The target is a YdeI/OmpD-associated family protein from Sphingomonadales.

Target sequence: MTANAADPDFRHDTPDLFTAAFDGDPALKARWDALTDLSRNEYICWVTSANQQATVDKRFARLAEEVLEGKRRPCCWPGCPHRRETARNFIAP

Starting minibinder: SISRRELELLDELAFDILDVLHYWKERAEKEGDKKALAIIEKLMKRAYKMGSREEIRSFIKEVDKYIEENKGNKNLQKLFDNLRRIIRHYRKKL

Predicted structure:
């Protein structure tokens, strides 16, 4: 069971899938390391939130493409559940 | 030449912007508002990549333009109000 309560300081462990891929791709690793802790956590949350391994693998492949292109935040992701409550302060009723 | 702390604040700003954009994207889709959806998606494309003060300033100018061009669209004006509140909030920290 994942921690779904709002906790803006919560950080996912980096999965072995990520580490193995970064060890084999210095350019990807360099761009990944240049991201903030927050952006890395959002990407990890997005990839690992998938229910099926095939979707996890597809999201990681997309993560690698996006990061190499210079994107800093995952596309089409509504945001990590641990962080969402902070942003709701700005949404009009 | 952006400091680490400054980059972290810009990142927080960008994620808050994306959260608001995702919220209003869902509404635009449900209402079939294709013009609003196109604007939201264009702003999202910028928000995924921006990481400098110059890019944030350019984003703000584009929002100001959309505000003037879309005064008759109530949901877009609410979105733009949300975005301006986020920008104001982070300006105080920078």
């Amino acid at each position: 069971m994942t921690a779904n309560a709002a906790d803006p300081d919560f950080r996912h462990d980096t999965p072995d899938l990520f580490t193995a891929a970064f060890d084999g791709d210095p350019a990807l690793k360099a761009r990944w390391d240049a991201l903030t802790d927050l952006s890395r956590n959002e990407y990890i949350c997005w990839v690992t939130s998938a229910n099926q391994q095939a979707t996890v693998d597809k999201r990681f492949a997309r993560l690698a493409e996006e990061v190499l292109e210079g994107k800093r935040r995952p596309c089409c992701w509504p945001g990590c559940p641990h962080r969402r409550e902070t942003a709701r302060n700005f949404i009009a009723p | 030449s952006i400091s680490r702390r400054e980059l972290e604040l810009l990142d927080e700003l960008a994620f808050d912007i994306l959260d608001v954009l995702h919220y209003w994207k869902e509404r635009a889709e449900k209402e079939g508002d294709k013009k609003a959806l196109a604007i939201i998606e264009k702003l999202m494309k910028r928000a995924y990549k921006m990481g400098s003060r110059e890019e944030i300033r350019s984003f703000i100018k584009e929002v100001d333009k959309y505000i003037e061009e879309n005064k008759g669209n109530k949901n877009l004006q609410k979105l733009f109000d949300n975005l301006r509140r986020i920008i104001r909030h982070y300006r105080k920290k920078l």

All structures and binding outcomes here are computer predictions, not measurements.

## Mutant 1: positions 15 and 47

Changing the binder's Phe15 to Lys and Ala47 to Tyr was predicted to make it bind much more weakly than the starting design. In helix 1, Phe15 had rested against the target's Leu38, Ser39, Glu42, Arg73, Pro74 and Arg83. In helix 2, the backbone of Ala47 had hydrogen-bonded to target Arg73. The mutant could not be placed reliably, but a positive charge near arginines and crowding by the new ring were both plausible causes.

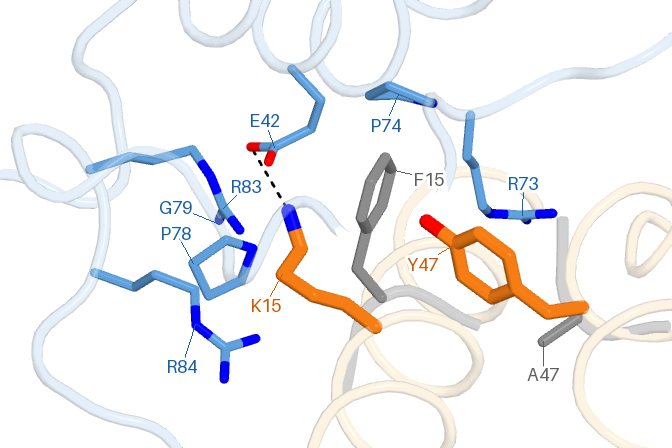
Phe15 to Lys and Ala47 to Tyr near target Glu42, Arg73 and Arg83, with old side chains gray, new ones orange and target residues blue. Only one of the repeated predictions is pictured each time, with dashes for its possible hydrogen bonds; a bond that most other predictions lack is treated as absent in the text.

## Mutant 2: positions 8 and 18

With Glu8 to Thr and Leu18 to Asp, both in helix 1, the binder was predicted to bind more weakly. Thr8 only grazed target Thr36, which Glu8 had packed against. Leu18 had lain against target Arg73, but Asp18 formed no salt bridge with it and merely brushed target Trp77. An arginine's long side chain also offers surface for nonpolar packing, which leucine may have used better.

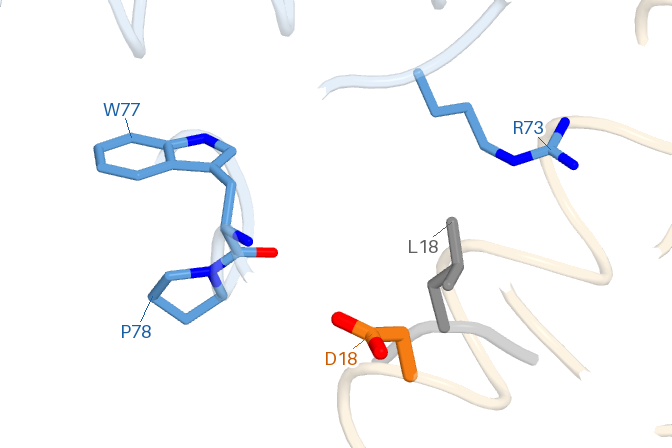
Leu18 to Asp beside target Arg73, Trp77 and Pro78.

## Mutant 3: positions 7 and 11

Leu7 to Phe and Asp11 to Leu gave a mutant predicted to bind far more weakly. Phe7 kept the old contacts with target Thr36 and Arg72. Asp11, however, had hydrogen-bonded to the target's Thr36 and Ser39 and formed a salt bridge with its Arg73. Leu11 could only pack against target Leu38 and Arg73, so the lost polar network was the likelier cause.

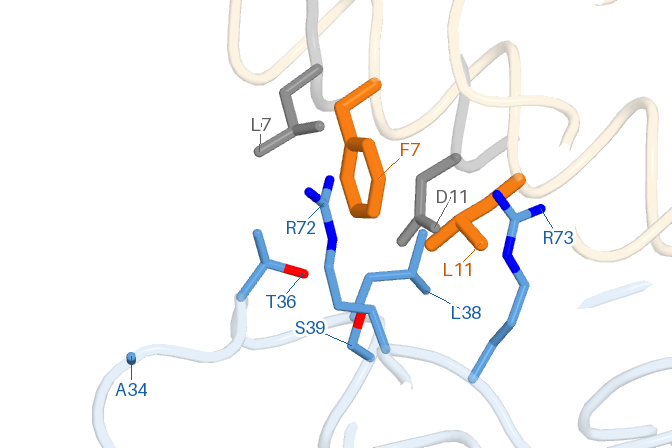
Asp11 to Leu and Leu7 to Phe near target Thr36, Ser39, Arg72 and Arg73.

## Mutant 4: positions 7 and 15

The mutant carrying Leu7 to Tyr and Phe15 to Pro was predicted to bind more weakly. Neither new residue held a stable contact with the target, and binder His22 lost its hold on target Trp77. Proline lacks a backbone amide hydrogen, so it may also have distorted helix 1.

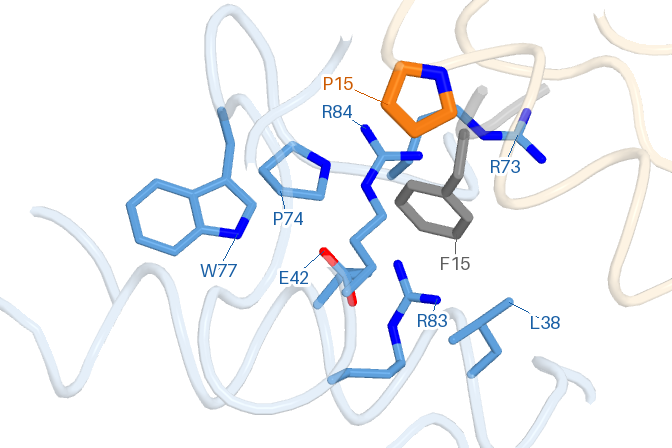
Phe15 to Pro near target Leu38, Glu42, Arg73 and Arg83.

## Mutant 5: positions 49 and 85

Lys49 to Asn and Arg85 to Val left the binder predicted to bind about as tightly as before. At the end of helix 2, Asn49 largely gave up the packing against target Lys71. In helix 4, Val85 still touched target Phe90 but lost the arginine's hydrogen bonds to the backbone of target Asn89 and Phe90. New salt bridges, from binder Asp11 to target Arg72 and binder Asp19 to target Arg84, may have compensated. The starting sequence remained the working design.

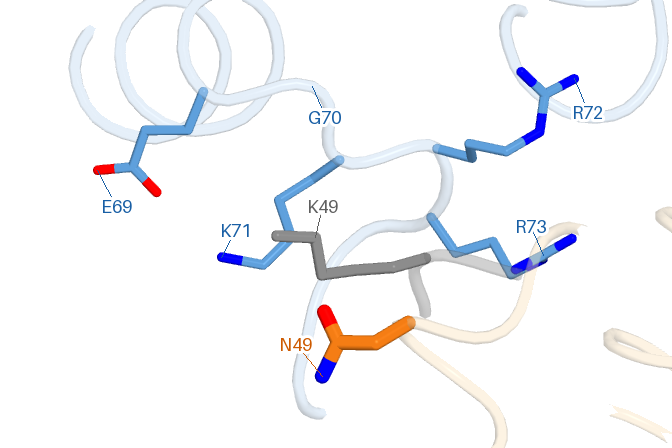
Lys49 to Asn beside target Gly70, Lys71 and Arg73.

## Mutant 6: positions 11 and 12

After Asp11 to Glu and Glu12 to Phe, the binder was predicted to bind much more weakly, and no dependable bound structure emerged. Glu12 had only skimmed target Leu38, whereas Asp11 had tied together the target's Thr36, Ser39 and Arg73. Glutamate kept the charge, but its extra carbon may have spoiled that geometry. The phenylalanine could also have contributed.

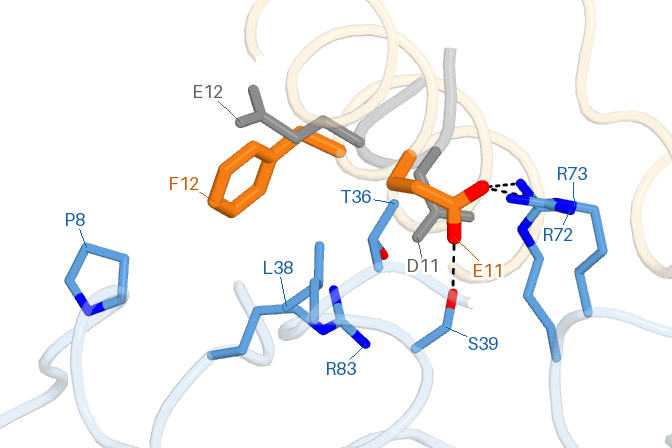
Asp11 to Glu and Glu12 to Phe near target Thr36, Leu38, Ser39 and Arg73.

## Mutant 7: positions 8 and 12

Pairing Glu8 to Gln with Glu12 to Phe produced a mutant predicted to bind more weakly. Phe12 packed against target Leu38 more fully than the glutamate had, while Gln8 lost contact with target Thr36. Both mutations removed negative charge facing an arginine-rich site, which may have outweighed the added packing.

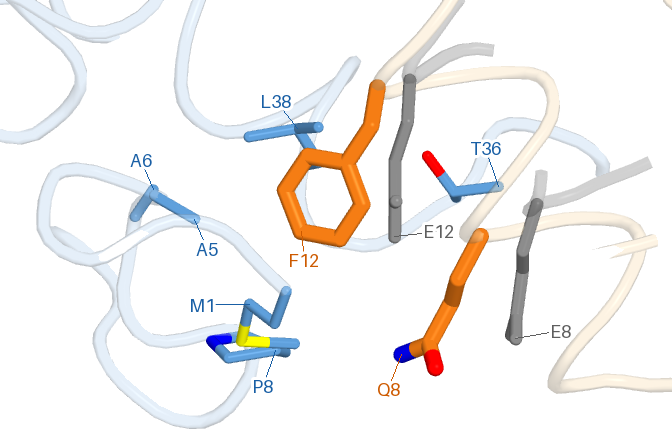
Glu12 to Phe and Glu8 to Gln near target Thr36 and Leu38.

## Mutant 8: positions 4 and 86

Arg4 to Glu and Ile86 to Ala yielded a mutant predicted to bind more tightly, and it became the working design. The local contacts did not explain why. Arg4, early in helix 1, had made no lasting contact, and Glu4 sat near the like-charged target Asp37. Ala86, in helix 4, touched target Phe90 as the isoleucine had.

Elsewhere, salt bridges formed from binder Glu12 to target Arg83 and from binder Asp19 to target Arg84. A more negative binder or a smaller side chain at 86 might have favored this slightly different fit.

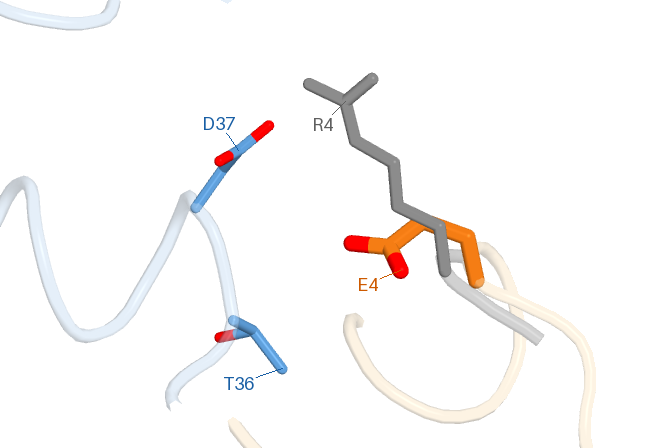
Arg4 to Glu near target Thr36 and Asp37, with the old binder overlaid on the new pose.

## Mutant 9: positions 12 and 48

With Glu12 to Lys and Tyr48 to Glu, the binder was predicted to bind more weakly than the working design. Reversing the charge at 12 removed salt bridges to target Arg83 and Arg84. Tyr48, in helix 2, had packed against the target's Lys71, Arg73 and Cys75. Glu48 gained a salt bridge to that lysine but, of this packing, kept only Cys75. Either loss could have mattered.

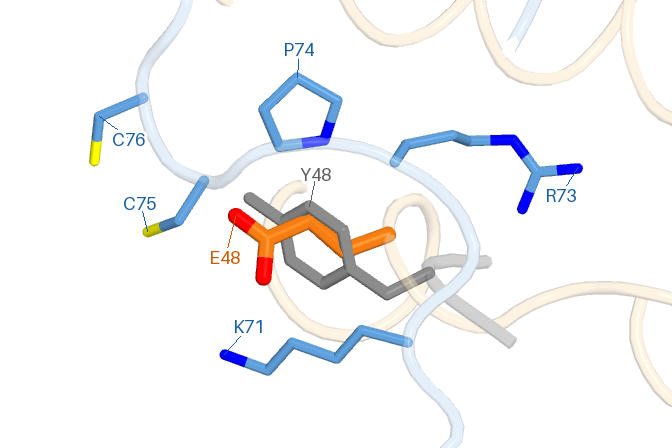
Tyr48 to Glu beside target Lys71, Arg73 and Cys75.

## Mutant 10: positions 44 and 48

Met44 to Lys, together with Tyr48 to Glu, was predicted to make the binder bind more weakly. Met44 had held no stable target contact, and Lys44 only grazed target Cys75 and Cys76. Glu48 again formed a salt bridge with target Lys71 and no longer packed against target Arg73. Two setbacks sharing this mutation suggested that a charge pair was a poor substitute for the ring, though Glu48 was never tested alone.

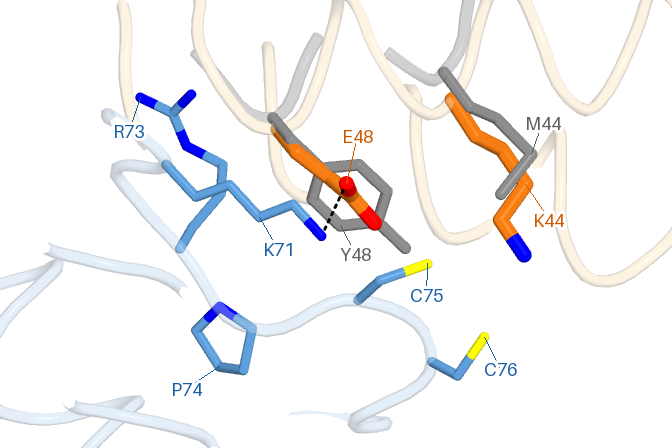
Tyr48 to Glu and Met44 to Lys near target Lys71, Cys75 and Cys76.

## Mutant 11: positions 18 and 90

The binder with Leu18 to Trp and Tyr90 to Arg was predicted to bind far more weakly. Trp18 still lay against target Arg73, and neither residue at binder position 90, in helix 4, made a lasting contact. Binder Asp19 lost its salt bridge to target Arg84, while binder Asp11 gained one to target Arg72. These changes hardly explained so large a drop, although bulk at 18 or added positive charge may have played a part.

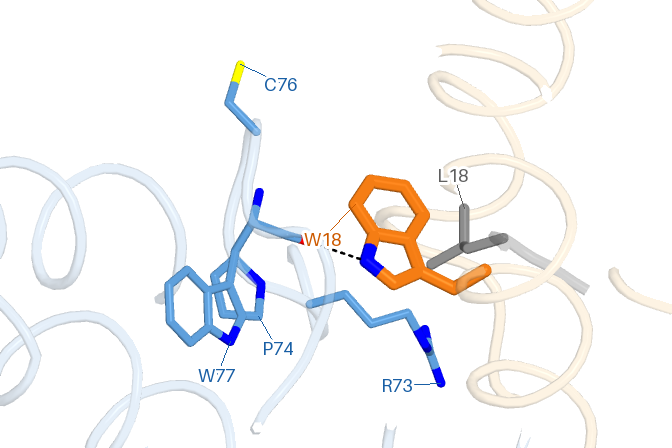
Leu18 to Trp near target Arg73, Cys76 and Trp77.

## Mutant 12: positions 8 and 85

Glu8 to Met and Arg85 to Tyr led to a mutant predicted to bind more weakly. In the working design, Glu8 had formed a salt bridge with target Arg11, which Met8 exchanged for packing against target Thr36, Asp37 and Leu38. Tyr85 still touched target Phe90 but lost the hydrogen bond to the backbone of target Asn89. Binder Glu12 also lost its bridge to target Arg83. Once more, nonpolar contact seemed not to repay lost charge pairing.

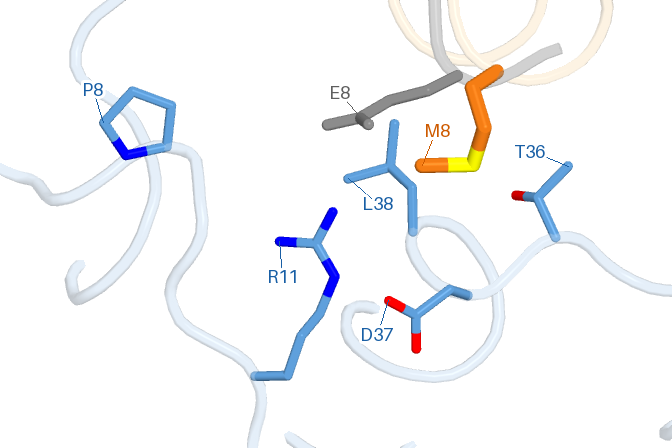
Glu8 to Met near target Arg11, Thr36, Asp37 and Leu38.

## Mutant 13: positions 15 and 85

Changing Phe15 to Met and Arg85 to Ser gave a binder predicted to bind more tightly, and both mutations entered the working design. Each new residue actually touched less of the target. Met15 kept target Glu42 and Arg73 but let go of Leu38 and Ser39, while Ser85 only brushed target Phe90.

Meanwhile, binder Asp11 gained a salt bridge to target Arg72, the backbone of binder Tyr48 hydrogen-bonded to target Arg73, and binder His89 met target Arg88. Methionine, flexible yet still nonpolar and comfortable in a helix, may have let the binder settle better, though the serine's share could not be separated.

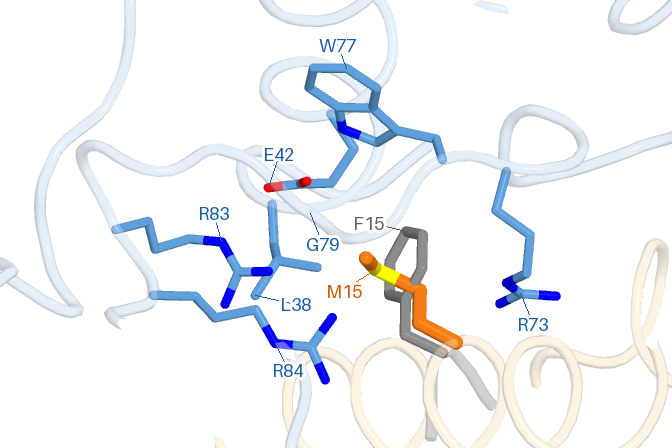
Phe15 to Met near target Leu38, Glu42 and Arg73.

## Mutant 14: positions 16 and 18

Asp16 to Glu and Leu18 to Ala, both in helix 1, were together predicted to make the binder bind much more weakly. Asp16 had formed salt bridges with target Arg84 and Arg88, of which Glu16 kept only the first. Ala18 scarcely reached target Arg73, and binder Glu12 lost its bridge to target Arg83. Side-chain length apparently mattered at one or both positions.

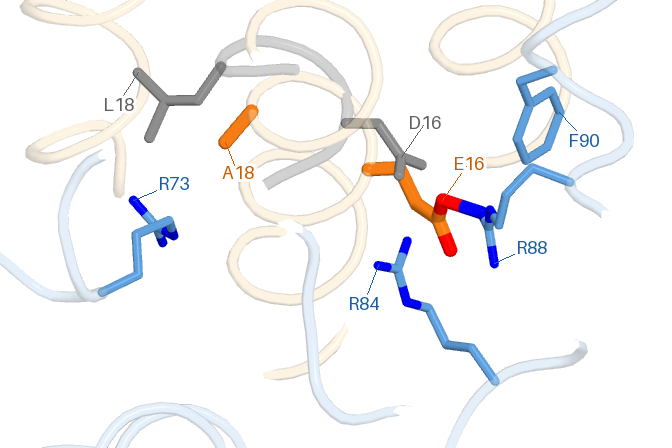
Asp16 to Glu and Leu18 to Ala near target Arg73, Arg84 and Arg88.

## Mutant 15: positions 12 and 48

With Glu12 to Asp and Tyr48 to Trp, the binder was predicted to bind more tightly, and this mutant became the working design. Asp12 kept the salt bridges to target Arg83 and Arg84, gave up the one to Arg88, and packed against target Leu38. Trp48 preserved the tyrosine's packing on target Lys71 and Cys75 and its backbone hydrogen bonds to target Arg72 and Arg73.

Binder Leu18 and His22 now also reached target Cys75, and binder Tyr90 hydrogen-bonded to target Arg84. Keeping an acid and a ring while changing their sizes may have allowed a closer fit.

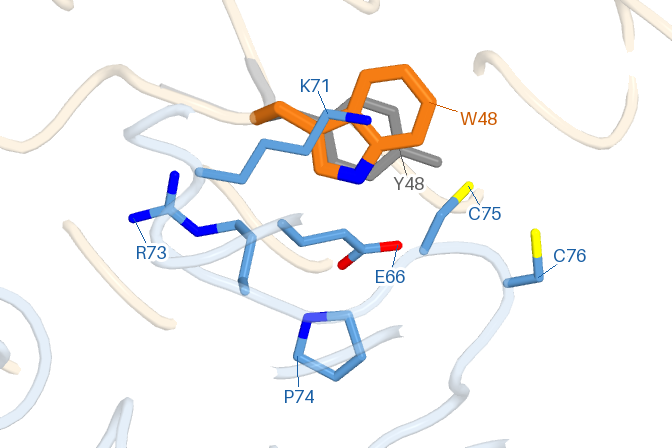
Tyr48 to Trp beside target Lys71, Arg73 and Cys75.

## Mutant 16: positions 18 and 86

The combination of Leu18 to Phe and Ala86 to Met was predicted to bind far more weakly. Both larger residues kept the old partners: target Arg73 and Cys75 for Phe18, and target Phe90 for Met86. Binder Trp48 gained contacts, but the binder's Ala14, His22 and Tyr90 lost theirs with target Arg73, Cys75 and Arg84, respectively. The extra bulk may have nudged the helices out of position.

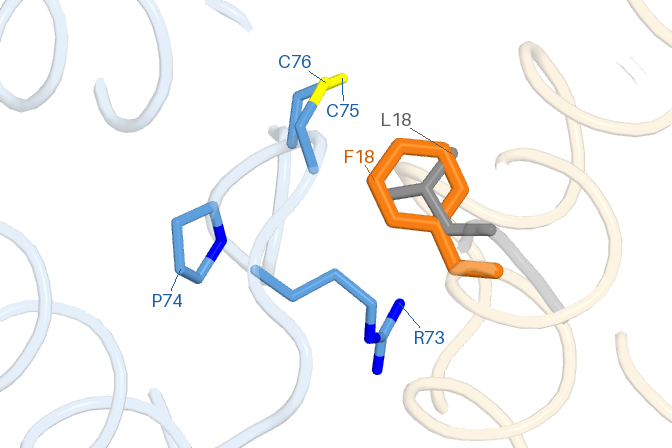
Leu18 to Phe beside target Arg73 and Cys75.

## Mutant 17: positions 47 and 49

Ala47 to Val and Lys49 to Tyr left the binder predicted to bind much more weakly, so neither was kept. Val47 retained the backbone hydrogen bond to target Arg73, but neighboring Trp48 lost its own. Tyr49 still packed against target Gly70 and Lys71, without the lysine's hydrogen bond to the backbone of target Glu69. Bulkier side chains may have disturbed the close approach of helix 2 to this target loop.

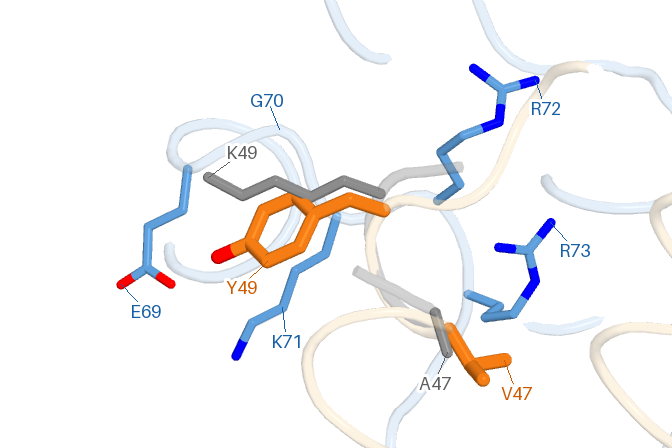
Lys49 to Tyr and Ala47 to Val near target Glu69, Gly70, Lys71 and Arg73.

## The final design

The best design overall was mutant 15, which carried Arg4 to Glu, Glu12 to Asp, Phe15 to Met, Tyr48 to Trp, Arg85 to Ser and Ile86 to Ala. It was predicted to bind far more tightly than the starting design, with a confidently modelled interface.

Final sequence: SISERELELLDDLAMDILDVLHYWKERAEKEGDKKALAIIEKLMKRAWKMGSREEIRSFIKEVDKYIEENKGNKNLQKLFDNLRSAIRHYRKKL

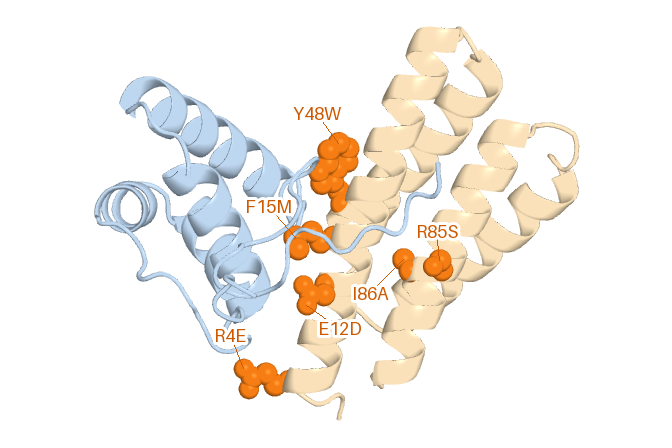
The final complex, with the target pale blue, the binder pale orange and side chains that differ from the start as orange spheres.

## What the target wanted

Because mutations came in pairs, the preferences at single positions were inferences. The predictions favored acidic residues along binder helix 1: Glu8 for target Arg11, Asp11 for target Thr36, Ser39 and Arg73, Asp12 for target Arg83 and Arg84, and Asp16 for target Arg84. Beside these, they favored medium-sized nonpolar side chains, with Met15 against target Glu42 and Gly79, and Leu18 against target Arg73 and Cys75.

At the end of helix 2, they favored a small Ala47 and an aromatic residue at 48, with tryptophan in the best design. The backbone there and at binder Met50 hydrogen-bonded to the target loop around Arg73. In helix 4, the binder's Asn82, Ala86 and His89 met target Phe90, and small residues at 85 and 86 accompanied gains.

The predictions argued against removing the acids at binder positions 8, 11 and 12, lengthening Asp11 or Asp16, or placing lysine or proline at 15. They also disfavored replacing Leu18, enlarging Ala47 or Ala86, putting an aromatic ring at 7, and trading the ring at 48 for an acid.